Mutating a minibinder against a DUF4351 domain-containing protein

The target was a DUF4351 domain-containing protein from Chromatiaceae.

Target sequence: MATGFAARFTEQGRQQGETHLVLRLLNRRVGSVPDAYRQRIESLPVDQIETLGEDLLDFTGPADLEAWLARH

Starting minibinder sequence: SILEKKYNFAENAGEILMDFMQKLEEIEDPDEIDLIEEIEEEVEEIEEEIEELGPPFEFGIRLMKRMIRKIKKMIKELKKKIKQ

Computed backbone of the complex, before any changes:
């Protein structure tokens, strides 16, 4: 609750906030993300999370996410 | 807080823009001009609001601007088909 939004304003919170944004957009773009993939995304360094956020705009389905994770 | 509200706005705006992209991708009949113009109007409002966010939301701003560019291109292409 309070921990989540306060952490978004530090470097660790920036990563959590960006990951949260990317996961929300990913869910809308390719549908429900399996828990295993979500856990991998949550473990990505911030620069890879940002790359995923930009790349997901061109996804057309869940297979694109799977391929993306295979090469990252 | 003001920062919390800005962060929540950035996330909500991103989802709204994604929904607009999906709606535009699903248009099968180019004479749905009222929907296209409605989306165009709302995108312009969001574009103005994201300019005010500033750091530390640089990634979110960049991502939303990229979505806005894609939406504007889709609208331009749809309007071109309607003019035929």
């Amino acid at each position: 609750m309070a921990t989540g939004f306060a952490a978004r304003f530090t470097e660790q919170g920036r990563q959590q906030g960006e990951t949260h944004l990317v996961l929300r957009l990913l869910n809308r773009r390719v549908g429900s993300v399996p828990d295993a993939y979500r856990q991998r995304i949550e473990s990505l360094p911030v620069d890879q999370i940002e790359t995923l956020g930009e790349d997901l705009l061109d996804f057309t389905g869940p297979a694109d996410l799977e391929a993306w994770l295979a090469r990252h | 807080s003001i920062l919390e509200k800005k962060y929540n706005f950035a996330e909500n705006a991103g989802e709204i823009l994604m929904d607009f992209m999906q709606k535009l991708e699903e248009i099968e009949d180019p004479d749905e001009i009222d929907l296209i113009e409605e989306i165009e109007e709302e995108v312009e409002e969001i574009e103005e609001e994201i300019e005010e966010l500033g750091p530390p939301f640089e990634f979110g701003i960049r991502l939303m601007k990229r979505m806005i560019r894609k939406i504007k291109k889709m609208i331009k292409e749809l309007k071109k088909k309607i003019k035929q």

Nothing here was measured in the laboratory; every structure and every effect on binding is a computed prediction.

The first candidate carried M18V/E58P/G60E. In the binder's first helix, M18 had rested against target L25, R28 and R29. In its third helix, E58 had no regular partner on the target, and G60 only grazed target L21. The combination was predicted to improve binding and became the incumbent. V18 kept the neighbors of the longer methionine, while E60 lay against target L21, despite approaching the like charge of target E18. Binder M21 gained contact with target L57, although binder N12 lost a hydrogen bond to target R24 and binder L63 left target L25. Filling the space beside the former glycine may have helped, but the gain could not be assigned to one mutation.

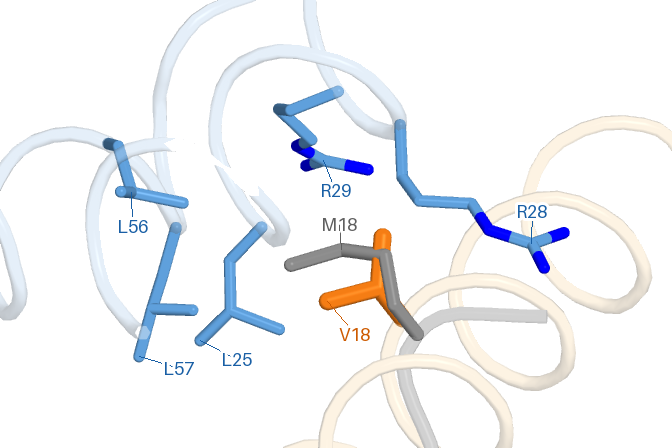
M18V beside target L25, R28 and R29, with the old side chain in gray, the new one in orange and target residues in blue. The close-ups each come from a single predicted structure, whose polar contacts are dashed; the text follows the consensus of the predictions, so the two can differ.

E15V replaced a first-helix glutamate that had formed salt bridges with target R24 and R28. Predicted binding was essentially unchanged, and the incumbent stayed. Valine still touched both arginines but could not pair with their charges, and binder V18 and D19 lost some packing nearby. Salt bridges often repay little more than the cost of removing water from their charges, which may explain the tolerance.

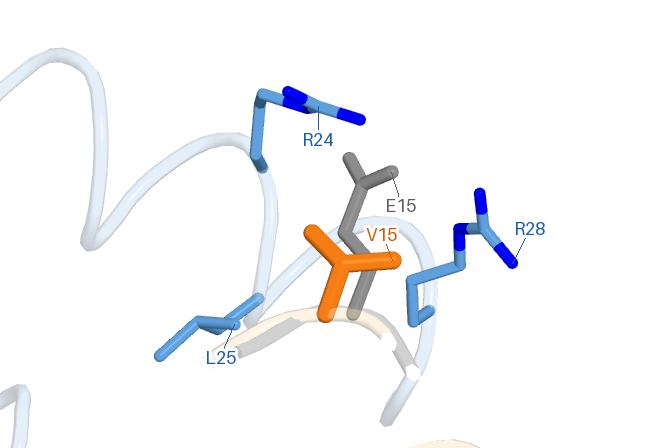
E15V with target R24, L25 and R28.

The next candidate was E11D/D19Q/E60F. Binder E11 had hydrogen-bonded to target H20, touched L21 and paired with R24. Farther along the first helix, D19 had paired with target R28, while E60 lay on target L21. These mutations were predicted to impair binding and were dropped. D11 retained only packing against target R24, Q19 touched target R28 without a salt bridge, and F60 met target E18 and L21. Aspartate, one methylene shorter than glutamate, probably lacked the reach needed at position 11, though either accompanying mutation could have contributed.

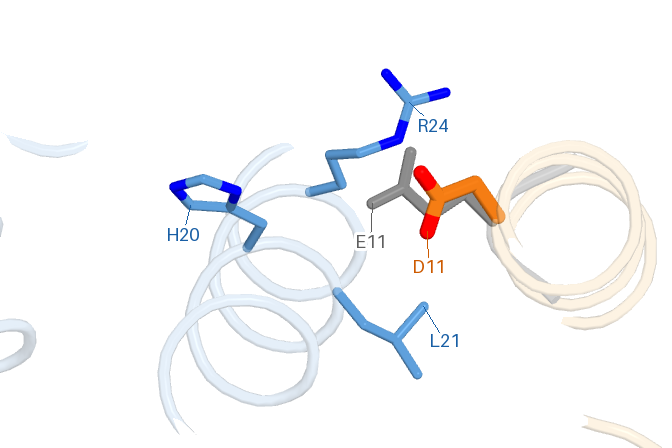
E11D with target H20, L21 and R24.

Y7Q changed a tyrosine near the start of the first helix that had rested on target G17. This single mutation was predicted to improve binding, and it joined the earlier three in the incumbent. Glutamine touched target F5 and G17 and made hydrogen bonds to target R8 and the G17 backbone. The binder's loop also engaged: P56 met target F9 and hydrogen-bonded through its backbone to target R8, against which binder F57 now lay. A slender amide that both donates and accepts hydrogen bonds probably suited this spot better than a bulky ring, letting the target's own loop settle closer.

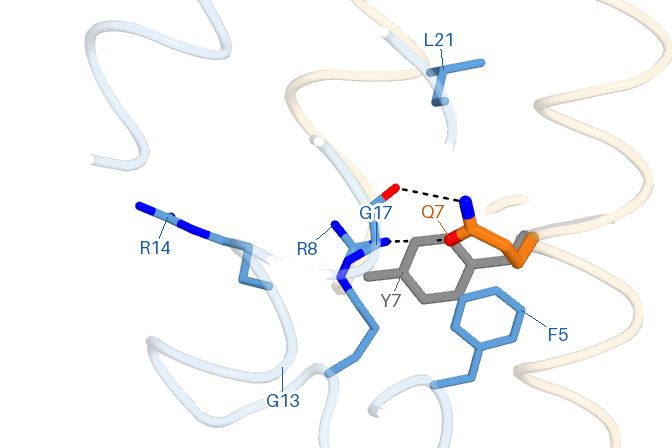
Y7Q among target F5, R8, G13, R14, G17 and L21.

N12E/P56A/K70I altered three separate regions. N12 in the first helix had only brushed target R24, P56 in the loop had contacted target R8 and F9, and K70 in the third helix had touched target L57 and paired with D58. The prediction showed no clear change in binding, so the candidate was set aside. E12 found no lasting partner, A56 kept the backbone hydrogen bond but lost target F9, and I70 kept only target L57. A backbone bond can survive a change of side chain, and the lost contacts seemed dispensable in this combination.

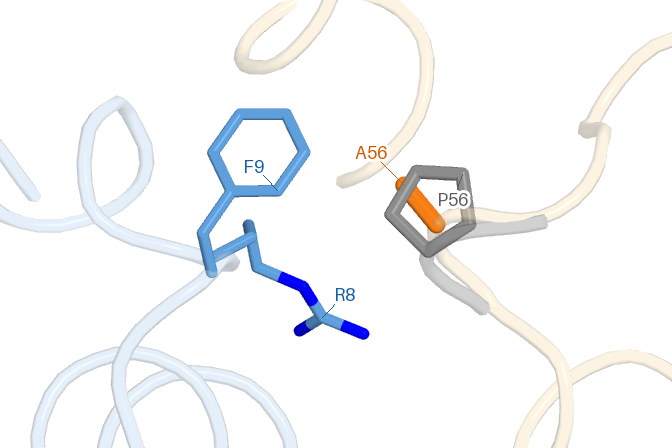
P56A beside target R8 and F9.

R69K exchanged one basic residue for another at a third-helix position without steady target contact. Modelled binding stayed level and the incumbent was retained. K69 likewise remained clear of the target, which probably accounted for the result. Elsewhere, binder E60 gained contact with target E18 and binder Q7 lost target G17, shifts with no evident link to the mutation.

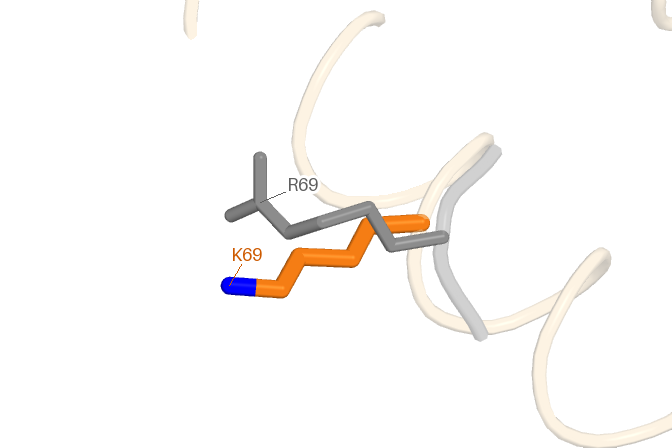
R69K, with no target residue near enough to be drawn.

In Q22N/E60Q/K70I, the first-helix residue Q22 had rested against target R29, and K70 against target L57 and D58. E60, besides touching target L21 near E18, had a salt bridge to target R8 in this incumbent. The candidate was predicted to bind about equally well and was not adopted. N22 hydrogen-bonded to target R29 and the R28 backbone, Q60 kept target L21, and I70 kept target L57, but the binder's loop let go of target R8 and F9. Gains may have offset losses. At least in this setting, position 60 did not need a charge.

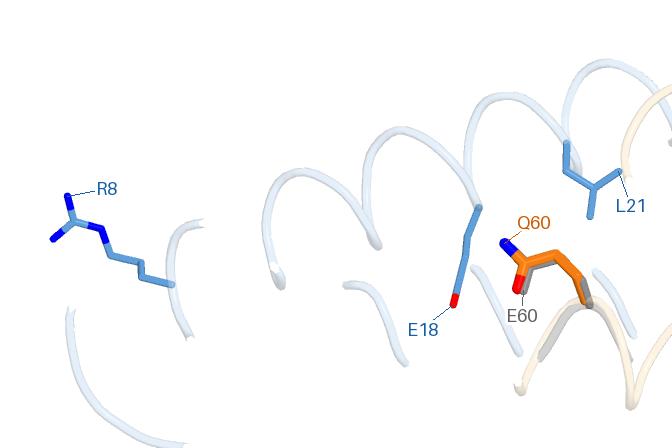
E60Q with target R8, E18 and L21.

E51D shortened a second-helix glutamate that had no regular contact with the target. It made no appreciable difference to predicted binding and was left out. D51 also stayed off the interface, where side-chain reach presumably mattered little.

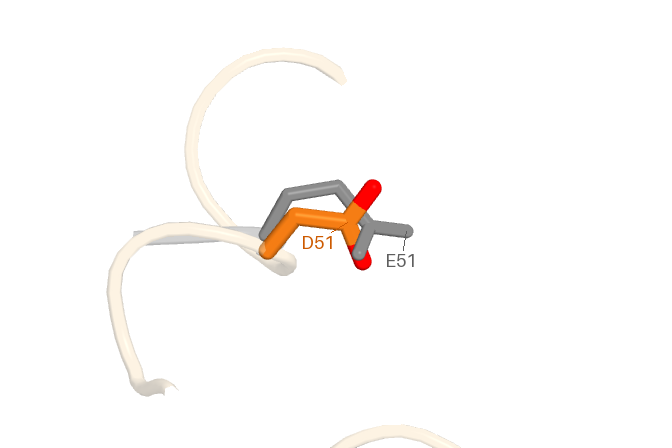
E51D, with no target residue within drawing distance.

F57L replaced the loop phenylalanine that had leaned on target R8. Binding was computed to be much the same, and the incumbent stood. Leucine made no stable target contact, binder Q7 lost target G17, and binder R66 gained target E54. The contact between ring and arginine therefore appeared to contribute little, or to be readily compensated.

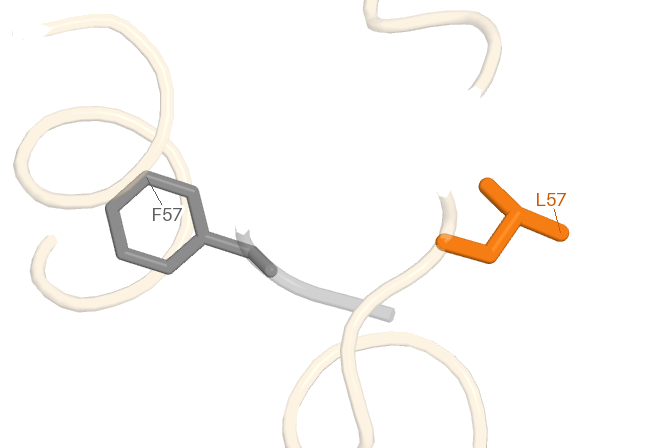
F57L, with the old binder laid onto the new pose and no target residue close enough to draw.

E4D/E11K/E15F ran along the first helix. E4 had touched target F5, E11 had engaged target H20, L21 and R24, and E15 had paired with target R24 and R28. A severe impairment of binding was predicted, and the candidate was discarded. D4 lost its contact, K11 merely skimmed target L21 and R24, and F15 lay against both arginines without pairing. Binder Q7 and V18 also lost target G17 and L25, respectively. Since valine had been tolerated at position 15, losing that charge alone was an unlikely explanation. A positive lysine facing target R24 was a plausible cause, but was not tested separately.

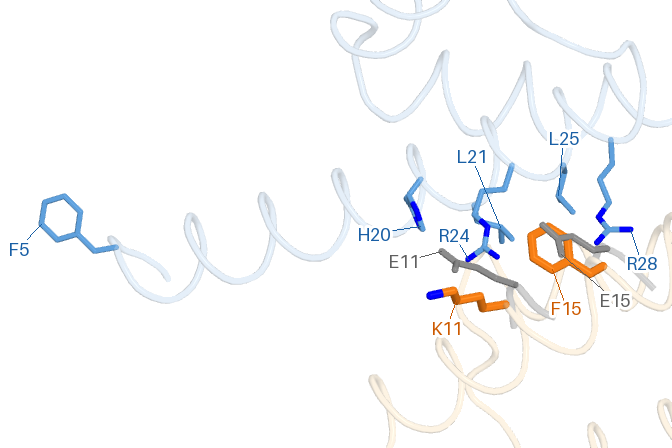
E15F and E11K with target F5, H20, L21, R24, L25 and R28.

Q7Y/F59Y/E60Y introduced three tyrosines. Q7 had contacted target F5, R8 and G17, F59 in the third helix had rested on target E18, V22 and E50, and E60 had engaged target R8 and L21. Together they were predicted to impair binding greatly, and none was kept. Y7 scarcely reached target F5 and R8, and binder P56 lost its contacts. Y59 gave up target V22 and bonded to the E50 backbone, while Y60 touched target E18 and L21 and bonded to the G17 backbone. Reversing the favorable Y7Q probably explained part of the loss, and the new hydrogen bonds evidently did not compensate.

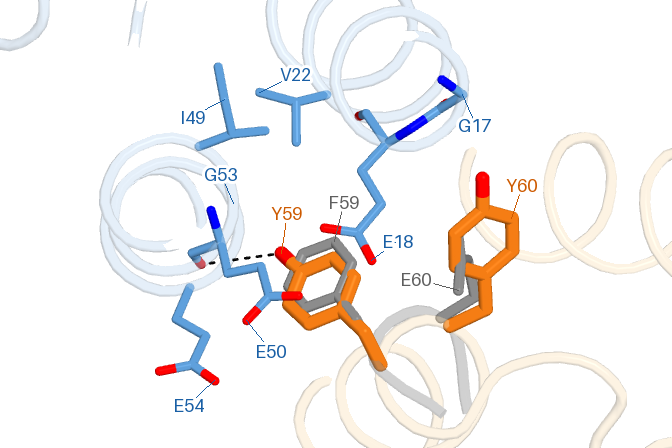
F59Y and E60Y among target residues including G17, E18, V22 and E50.

N12Y placed a ring where the first-helix asparagine had lightly touched target R24. The incumbent remained, as predicted binding hardly moved. Y12 made no consistent target contact, suggesting that the added surface had nothing to cover. Hydrogen bonds from binder Q7 to target G17 and from binder P56 to target R8 disappeared, while binder E60 gained one to the backbone of target E18.

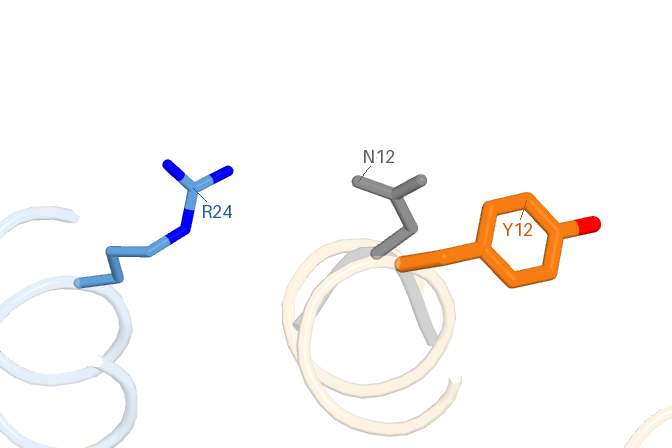
N12Y near target R24.

E15D/P56V/L63F combined mutations at E15, the partner of target R24 and R28, at P56, which had met target R8 and F9, and at L63, which had extended from the third helix onto target G53, E54 and L57. This candidate was predicted to impair binding sharply and was rejected. D15 nevertheless kept both salt bridges, and V56 touched target F5, R8 and F9, though without the backbone hydrogen bond. F63 reached target L21, L25, G53 and L57, while binder K70 slipped off L57. The larger ring may have disturbed the fit between the helices, but the contacts did not clearly explain so large a loss.

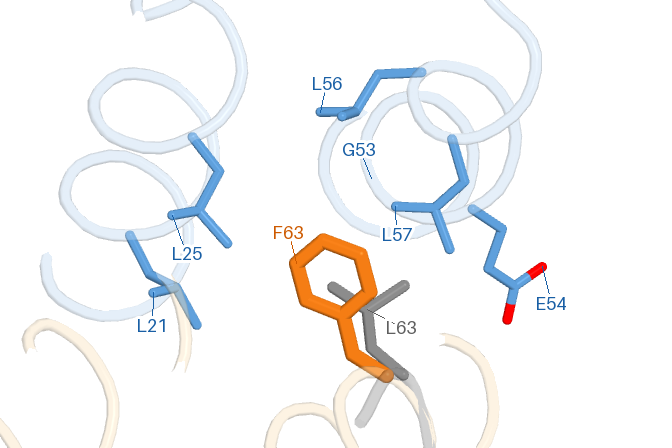
L63F among target L21, L25, G53, E54, L56 and L57.

R66K changed a third-helix arginine that had lain against target L57. The effect on predicted binding was negligible, and arginine was retained. Lysine made the same contact, presumably because either side chain could offer leucine a stretch of hydrocarbon.

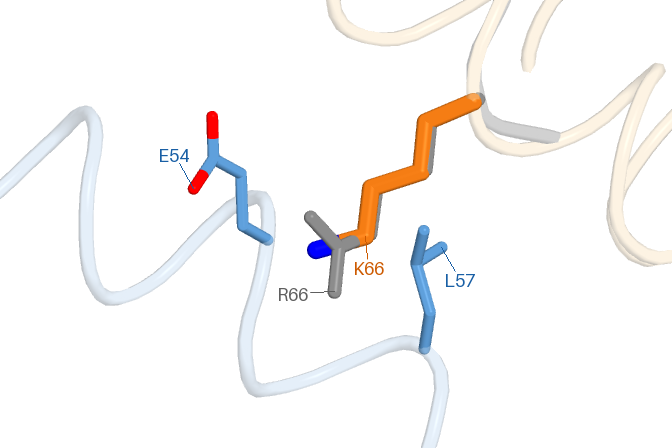
R66K beside target E54 and L57.

E60D removed one methylene from the glutamate that had paired with target R8 and touched L21, close to E18. It was predicted to impair binding severely, so glutamate stayed. D60 lost target R8 and L21 and sat against target E18, near the further negative charge of E50. Binder E11 also lost target H20, and binder E15 its salt bridge to target R28. The shorter side chain probably left its charge among acids without reaching its favorable partners. That reading agreed with the tolerance of glutamine, which preserved the length.

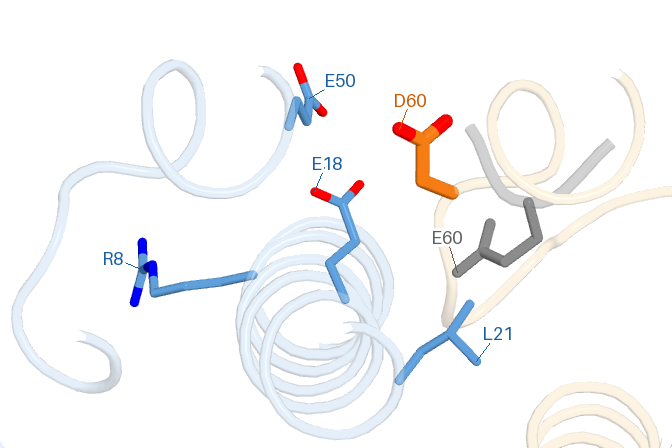
E60D with target R8, E18, L21 and E50.

E4W replaced a glutamate early in the first helix that had touched target F5. It was predicted neither to improve nor to impair binding appreciably, and was not carried forward. Tryptophan made no lasting target contact, and binder Q7 lost target G17, while binder E60 and R66 gained packing. The contact at position 4 was probably peripheral.

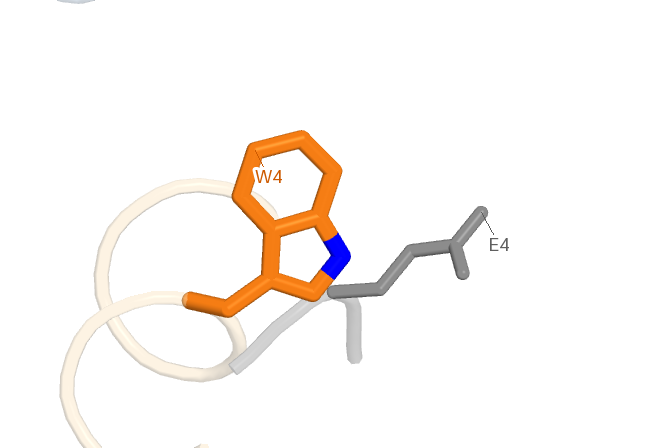
E4W, with the old binder superimposed on the new pose and no target residue near enough to show.

The best design overall was the incumbent carrying Y7Q/M18V/E58P/G60E. It was predicted to bind far better than the starting design, and its interface was modelled with confidence.

Final sequence: SILEKKQNFAENAGEILVDFMQKLEEIEDPDEIDLIEEIEEEVEEIEEEIEELGPPFPFEIRLMKRMIRKIKKMIKELKKKIKQ

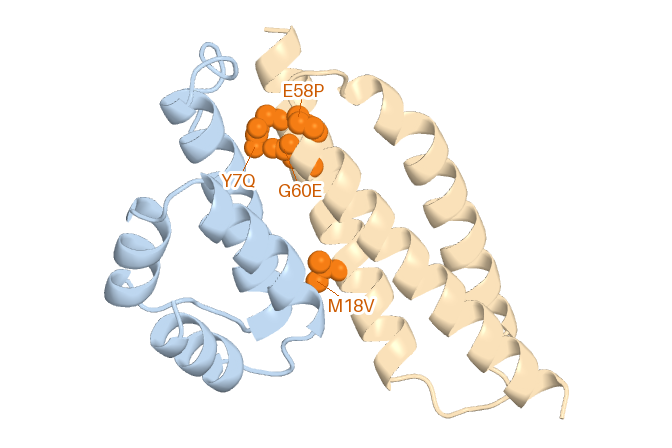
The final complex, with the target in pale blue, the binder in pale orange and the side chains of Y7Q/M18V/E58P/G60E as orange spheres.

Overall, the predictions favored a binder that met this target with its first and third helices and with side chains of suitable reach. The clearest preferences were for glutamine over tyrosine at position 7, beside target F5, R8 and G17, and for glutamate over aspartate at position 60, reaching target R8 and L21. Glutamine was tolerated at 60 in one combination. Evidence from combined mutations also favored glutamate at 11, facing target H20 and R24. The modelled hydrophobic contacts came from binder V18 on target L25, binder F59 on target V22, and binder M21, L63 and M67 on target L57, although none was tested alone.

Binder positions 4, 12, 15, 51, 57, 66 and 69 each accepted a single substitution without predicted gain or loss. The predictions argued against a short acid at 60 and tyrosine at 7. Less certainly, because these mutations came in groups, they also disfavored a shortened or positive side chain at 11, tyrosine at 59, and aromatic rings at 60 or 63.